Designing a minibinder for an ArsR family regulator

The target is a DNA-binding transcriptional regulator of the ArsR family from Pseudomonadota, possibly a single domain of it.

Target sequence: MVDSIESSRAVGALGALAQEHRLAVFRLLVQAGPEGLAAGEVSARLGVPPSSLSFHLAQLAQAGLVSQERRSRSIIYRADLAAMNALIGYLTENCCGGIDCGVEGVACDAASEPALGAA

Starting binder sequence: PSMPEDIRAIGQIGFENMLMQMEEALRRGMKFSKSEERRYLRTERRLLILMQGVDEEIVRRHVERFKELLDLLTN

The two are predicted to dock like this:
Amino acid sequence: MVDSIESSRAVGALGALAQEHRLAVFRLLVQAGPEGLAAGEVSARLGVPPSSLSFHLAQLAQAGLVSQERRSRSIIYRADLAAMNALIGYLTENCCGGIDCGVEGVACDAASEPALGAA
Amino acid sequence: PSMPEDIRAIGQIGFENMLMQMEEALRRGMKFSKSEERRYLRTERRLLILMQGVDEEIVRRHVERFKELLDLLTN
Repeated sequence: MVDSIESSRAVGALGALAQEHRLAVFRLLVQAGPEGLAAGEVSARLGVPPSSLSFHLAQLAQAGLVSQERRSRSIIYRADLAAMNALIGYLTENCCGGIDCGVEGVACDAASEPALGAA
Repeated sequence: PSMPEDIRAIGQIGFENMLMQMEEALRRGMKFSKSEERRYLRTERRLLILMQGVDEEIVRRHVERFKELLDLLTN
């Protein structure tokens, strides 16, 4: 019961990002910001074949890291920044045991919202 | 100690996104309140934890840019 939806989501996200092309796709979509990119543009910029790219985008979307929106004749993909920030929060939640987050003497306050997700 | 590759990548992607948001805020002529400044400083520390094992030169450049942007946004 305590291994909640958040833990399961974090494992799924890590699995989705554990491939070189999927990491590159996700990074590119984060850089593209709220405008997002069409799959063809992602393929062209990264040199990832369209067939491989469609599979990678599906895996990222299934993990909740990417969203898509139909626009006229194309599908626009965007990084889900709230999902990224949730993952970062999860990963740093209890990082005080010998990592610099304890330098200030404040408990790692995972309840604080990172500045990253609002955009 | 070094973080796993995927965690380091997430940390670096998150840091780059934070810098992009700060650059956009600066371009819009925005200023950060004290609570926003504190939030960004805390976020930077958390991201640096995830980035353990990332190339030191990359980390240094990211930290330097963060400090530069934060100064501009708070002064």

All structures and binding effects here are computed, not measured.

1. Q: The starting binder is the first reference, the design to beat. Its Gln21 touches target Leu116, and its Ile49 touches target Cys95. Would p.Gln21Leu with p.Ile49Trp make it better?

A: Probably not; predicted binding is far worse. The variant has no reliable placement on the target, so contacts cannot explain the loss, and this round does not separate the two replacements.

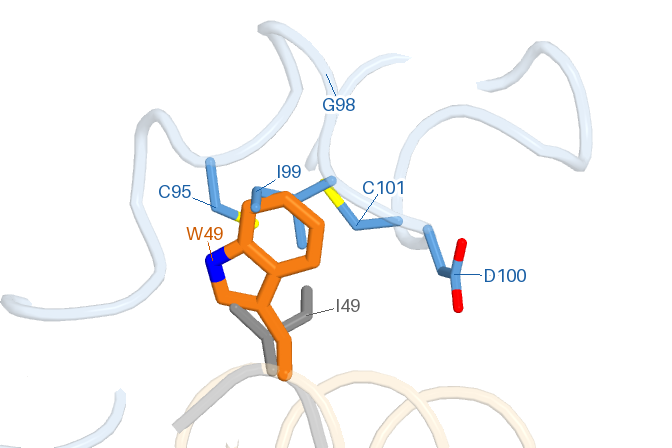
Replacement p.Ile49Trp is overlaid on the reference pose, with the old side chain gray, the new one orange, and target residues including Cys95 and Cys101 blue. These views use one predicted model apiece and draw its polar contacts as dashes; a bond that most other predictions lack is treated as absent in the text.

2. Q: Leu50, in binder helix 2, rests against target Ile88, Leu91 and Thr92. What is p.Leu50Phe likely to do to binding?

A: Likely diminish it greatly, with no dependable complex predicted. Both side chains are hydrophobic, so the rigid, bulkier ring may simply fit this patch poorly.

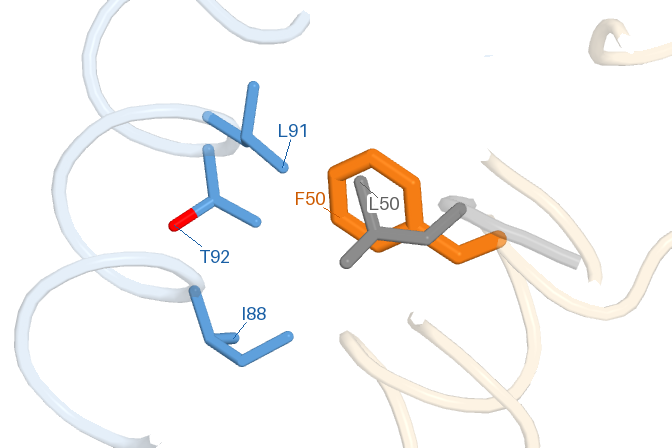
Replacement p.Leu50Phe is shown with target Ile88, Leu91 and Thr92.

3. Q: Arg46, in binder helix 2, hydrogen-bonds to the target's Gly89 backbone and Thr92, and lies against its Thr92 and Ala110. Is p.Arg46Thr a favourable change?

A: No, it is predicted to be strongly unfavourable. No convincing binding arrangement emerges. Threonine is probably too short to reach the same hydrogen-bond partners.

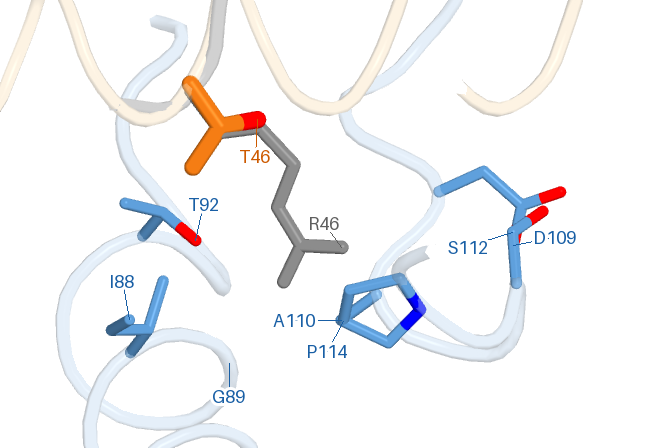
Replacement p.Arg46Thr is overlaid on the reference pose near target Gly89, Thr92 and Ala110.

4. Q: Leu47, in binder helix 2, contacts target Ile88 and Leu116. With p.Leu47Met, does the binder become less sticky toward the target?

A: Yes, less sticky in the prediction. Met47 keeps only target Ile88, and the binder shifts. Its Ile10 trades target Ile88 for Met84, and its Arg46 loses the bond to target Gly89. Branched leucine may seat the helix better than flexible methionine.

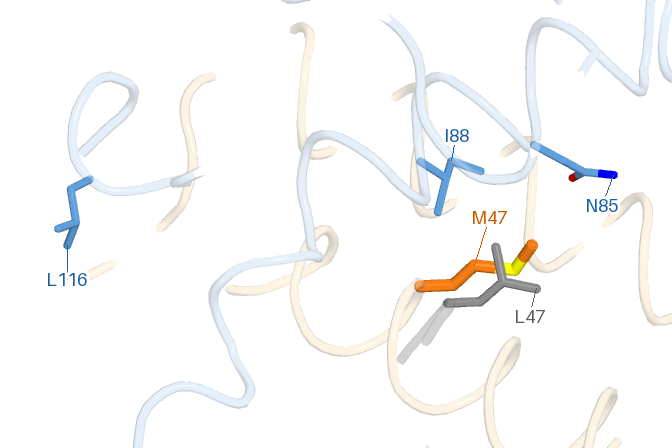
Replacement p.Leu47Met is shown with target Asn85, Ile88 and Leu116.

5. Q: Arg39, in binder helix 2, lies against target Glu113 and Pro114. Would p.Arg39Ile make the binder better?

A: Probably not; modelled binding looks worse. Ile39 finds no lasting contact, and binder Arg46 loses its hydrogen bonds to target Gly89 and Thr92. The long side chain of Arg39 may help hold the helix in position.

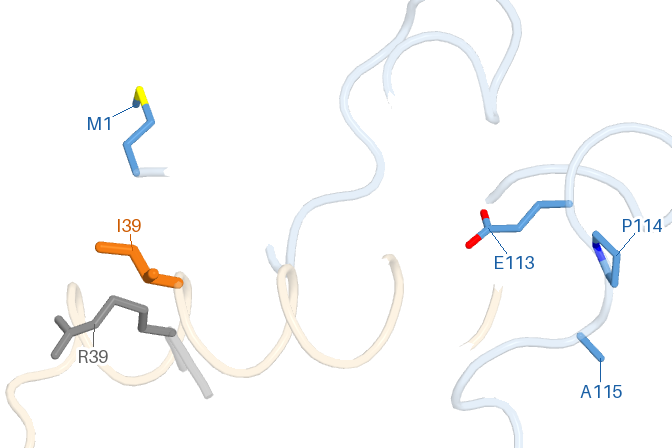
Replacement p.Arg39Ile is shown with target Glu113, Pro114 and Ala115.

6. Q: Gln21, in binder helix 1, touches target Leu116. What is p.Gln21Met alone likely to do to binding?

A: Likely diminish it greatly, according to the prediction, which cannot place the binder reliably. Methionine is similar in size, so glutamine's polar amide may matter, although the contacts do not show why.

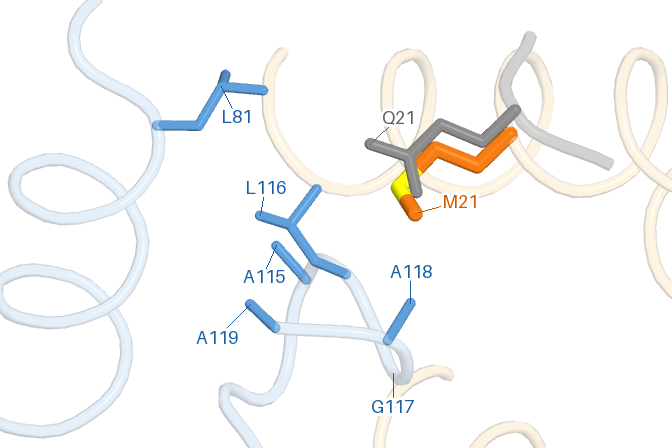
Replacement p.Gln21Met is shown with target Leu81 and Leu116.

7. Q: Binder Gln21 touches target Leu116, binder Arg39 touches target Glu113 and Pro114, and Arg45 in binder helix 2 has no consistent partner. Are p.Gln21Ser, p.Arg39Glu and p.Arg45Lys favourable together?

A: No, the computed effect is strongly unfavourable, and the binding arrangement is uncertain. Serine has less reach, and glutamate might repel target Glu113, but neither effect is isolated.

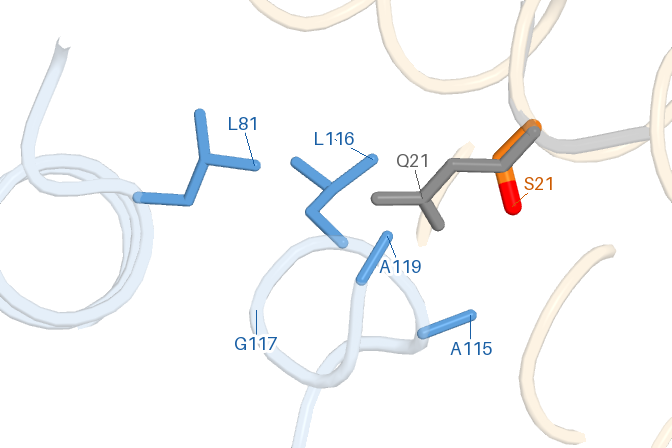
Replacement p.Gln21Ser is overlaid on the reference pose near target Leu81 and Leu116.

8. Q: Ile13, in binder helix 1, contacts target Phe26, Arg27 and Val30. In helix 2, Thr43 touches target Leu116, and Arg46 bonds to target Gly89 and Thr92. With p.Ile13Met, p.Thr43Trp and p.Arg46Lys, does the binder become less sticky?

A: No, it is predicted to be stickier, and it becomes the reference. In a shifted pose, Met13 keeps the same partners, while Trp43 spans target Asn85, Ile88, Ala115 and Leu116. Lys46 bonds to target Thr92 but not Gly89, and binder Asn17 leaves target Val30. The broad tryptophan ring plausibly helps by covering more surface, though it is not tested alone.

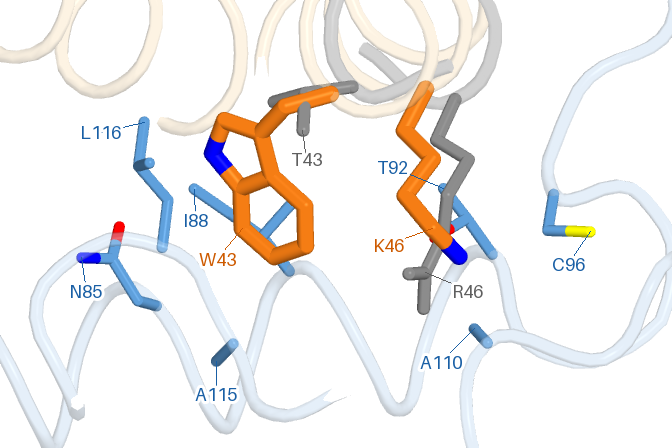
Replacements p.Arg46Lys and p.Thr43Trp are shown with target Asn85, Ile88, Thr92 and Leu116.

9. Q: Binder Met13 contacts target Phe26, Arg27 and Val30, and binder Ile49 touches target Cys95. Would p.Met13Ile with p.Ile49Trp make the binder better?

A: Probably, yes; predicted binding improves, and this is the new reference. Ile13 keeps those partners, and Trp49 reaches target Thr92 as well as Cys95. Binder Asn17 and Met20 pick up target Val30 and Gln31, respectively. Either replacement could be responsible, but tolerance of Trp49 here suggests that p.Gln21Leu is the problem in round 1.

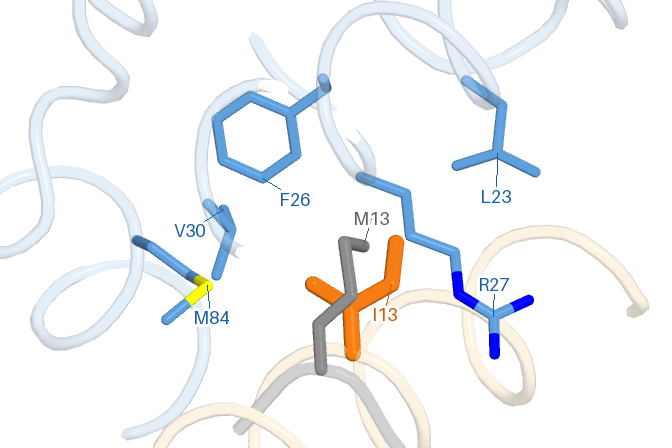
Replacement p.Met13Ile is shown with target Phe26, Arg27 and Val30.

10. Q: Glu16, in binder helix 1, forms a salt bridge with target Arg27, and binder Trp49 covers target Thr92 and Cys95. What are p.Glu16Trp and p.Trp49Val likely to do to binding?

A: They are expected to diminish it. Trp16 touches target Val30 and Gln31, binder Met20 loses Gln31, and Val49 has no stable contact. Losing the charge pair may be costly, as may shrinking residue 49.

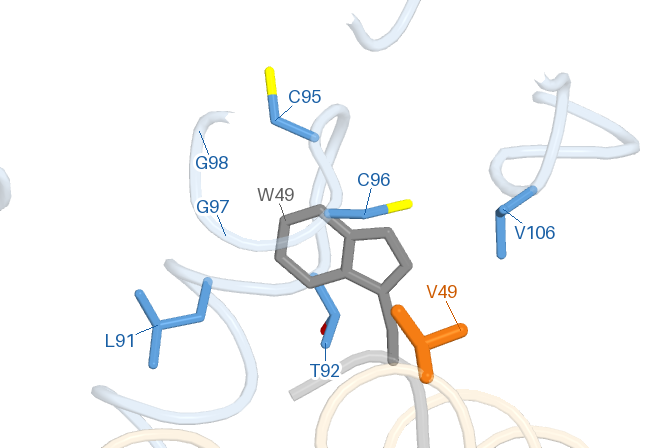
Replacement p.Trp49Val is shown with target Thr92 and Cys95.

11. Q: Asp6, in binder helix 1, only grazes target Leu14 and Ala18. Could you say whether p.Asp6Val is favourable?

A: Yes, it is favourable in the prediction, and the variant becomes the reference. Val6 settles against target Leu17 and Ala18. As the binder shifts, its Pro1 gains target Ala18 and Gln19 and its Met3 gains target Leu14, although its Ile10 loses target Leu87. This nonpolar patch probably suits valine better than a charged group that prefers water.

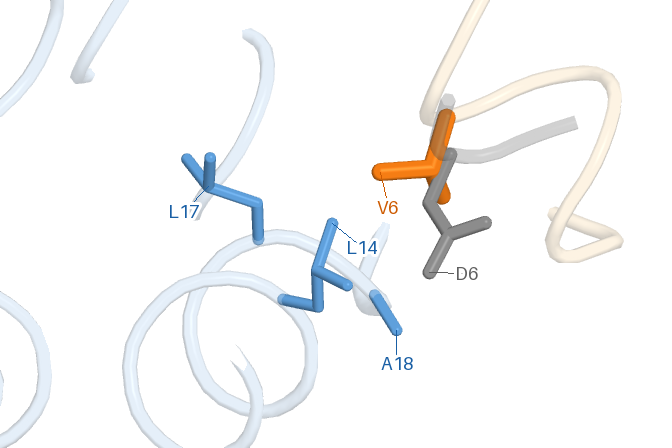
Replacement p.Asp6Val is shown with target Leu14, Leu17 and Ala18.

12. Q: Pro1, at the binder's tip, touches target Ala18 and Gln19. In helix 1, Asn17 contacts target Val30, Leu81 and Met84, and Gln21 now just brushes Leu81. With p.Pro1Val, p.Asn17Leu and p.Gln21Lys, does the binder become less sticky?

A: Yes, less sticky as modelled. Val1 meets target Gln19 and Glu20, Leu17 trades target Met84 for Leu116, and Lys21 grazes target Gly117. The shifted binder gains some contacts, but its Ile13 loses target Phe26, and its Arg42 and Arg45 lose target Gly102. No single replacement can be blamed.

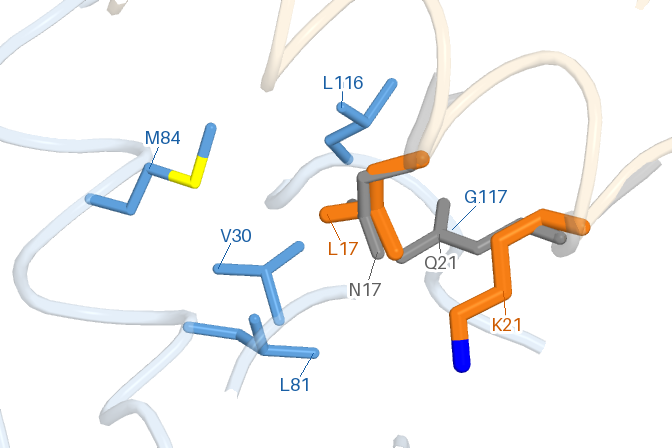
Replacements p.Asn17Leu and p.Gln21Lys are shown with target Val30, Leu81, Leu116 and Gly117.

13. Q: Arg42, in binder helix 2, forms a salt bridge with Asp100 and touches Gly102, both in a target loop. Would p.Arg42Thr make the binder better?

A: Probably not; predicted binding looks about unchanged, and the reference stays. Thr42 touches target Ala107, and binder Arg45 lets go of the loop. New contacts may compensate: binder Tyr40 reaches target Pro114, and binder Trp43 reaches target Glu113 and Pro114.

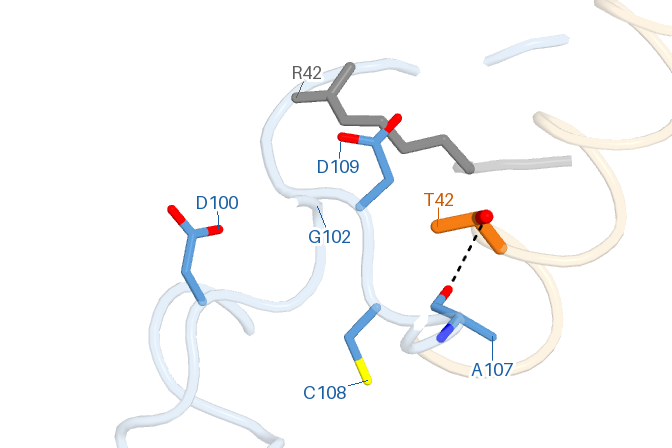
Replacement p.Arg42Thr is shown with target Asp100, Gly102 and Ala107.

14. Q: Binder Trp43 rests on target Asn85 and Ile88, while binder Arg45 bonds to the target's Gly102 backbone and touches its Glu104. What are p.Trp43Tyr and p.Arg45Gln likely to do to binding?

A: Likely little, by computation, so the reference stays. The pose shifts, with Tyr43 keeping target Ile88 and hydrogen-bonding to Asn85. Gln45 has no lasting partner, and binder Lys46 loses its bonds to target Thr92 and Asp100. Tyrosine's ring and new bond may offset these losses.

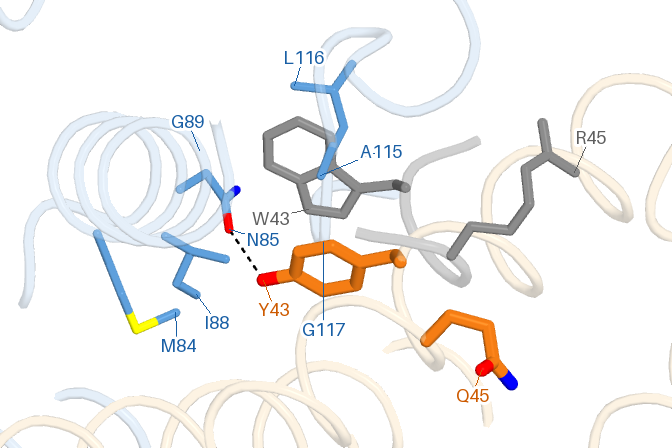
Replacements p.Trp43Tyr and p.Arg45Gln are shown with target Asn85 and Ile88.

15. Q: Binder Lys46 hydrogen-bonds to target Thr92 and pairs with Asp100, while binder Trp49 covers target Cys95 and Cys101. Are p.Lys46Arg and p.Trp49Ser favourable?

A: They are predicted to be roughly neutral and are not kept. In a shifted pose, Arg46 bonds to the target's Gly89 backbone and Thr92, while Ser49 only skims target Thr92 and Cys95. Either the large ring is dispensable or arginine makes up for it.

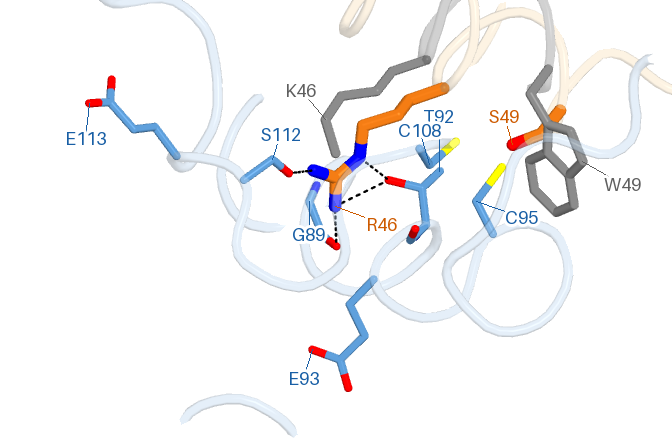
Replacements p.Lys46Arg and p.Trp49Ser are shown with target Gly89, Thr92 and Cys95.

16. Q: Binder Asn17 contacts target Val30, Leu81 and Met84. In helix 2, Glu36 has no regular partner, and Trp49 covers target Cys95 and Cys101. With p.Asn17His, p.Glu36Asp and p.Trp49Ile, does the binder become less sticky?

A: No, it is modelled as about equally sticky, and the reference stays. The pose shifts, but His17 keeps the same partners, Asp36 remains unengaged, and Ile49 retains target Cys95. Histidine seems an adequate polar substitute for asparagine.

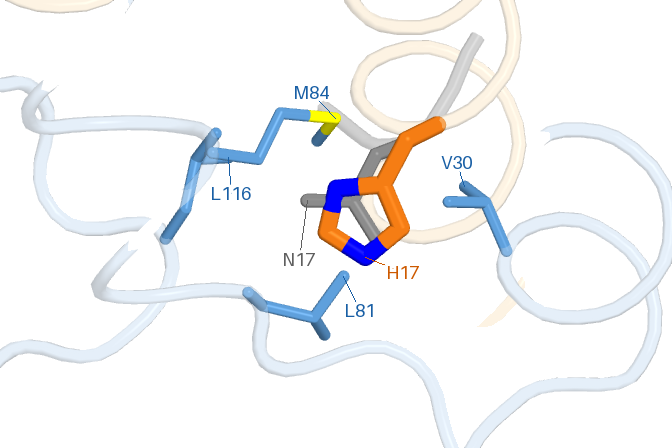
Replacement p.Asn17His is shown with target Val30, Leu81 and Met84.

The best design is the reference from round 11, carrying p.Asp6Val, p.Thr43Trp, p.Arg46Lys and p.Ile49Trp. It is predicted to bind far better than the start, through a confidently modelled interface.

Final binder sequence: PSMPEVIRAIGQIGFENMLMQMEEALRRGMKFSKSEERRYLRWERKLLWLMQGVDEEIVRRHVERFKELLDLLTN

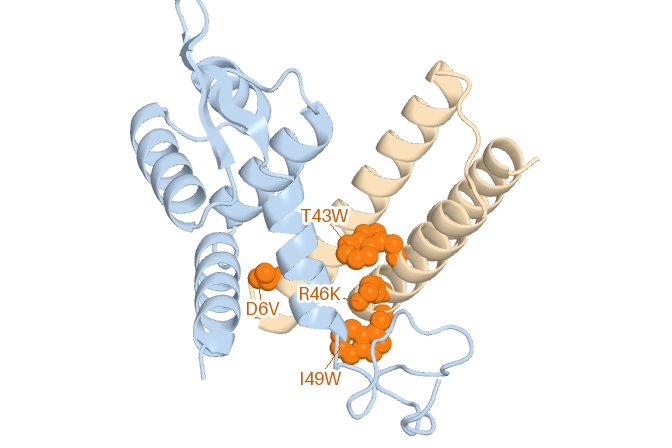
The final complex is shown with the target pale blue, the binder pale orange, and side chains that differ from the start as orange spheres.

On binder helix 1, the predictions favour compact hydrophobic side chains: Val6 and Ile10 around target Leu17, and Ile13 against target Phe26 and Val30. Of the retained replacements, only p.Asp6Val shows its benefit in isolation. Further along, they favour keeping Glu16 opposite target Arg27 and a polar residue at 17, though both are tested only in combinations. Every variant that replaces binder Gln21 fares worse.

On binder helix 2, the predictions favour an aromatic ring at 43 and leucines at 47 and 50, all against target Ile88, with lysine or arginine at 46 to reach target Thr92. Binder positions 42, 45 and 49, which face the target loop, appear more forgiving. The predictions argue against a short side chain at 46, methionine at 47, phenylalanine at 50 and, at least in the starting pose, the loss of Arg39.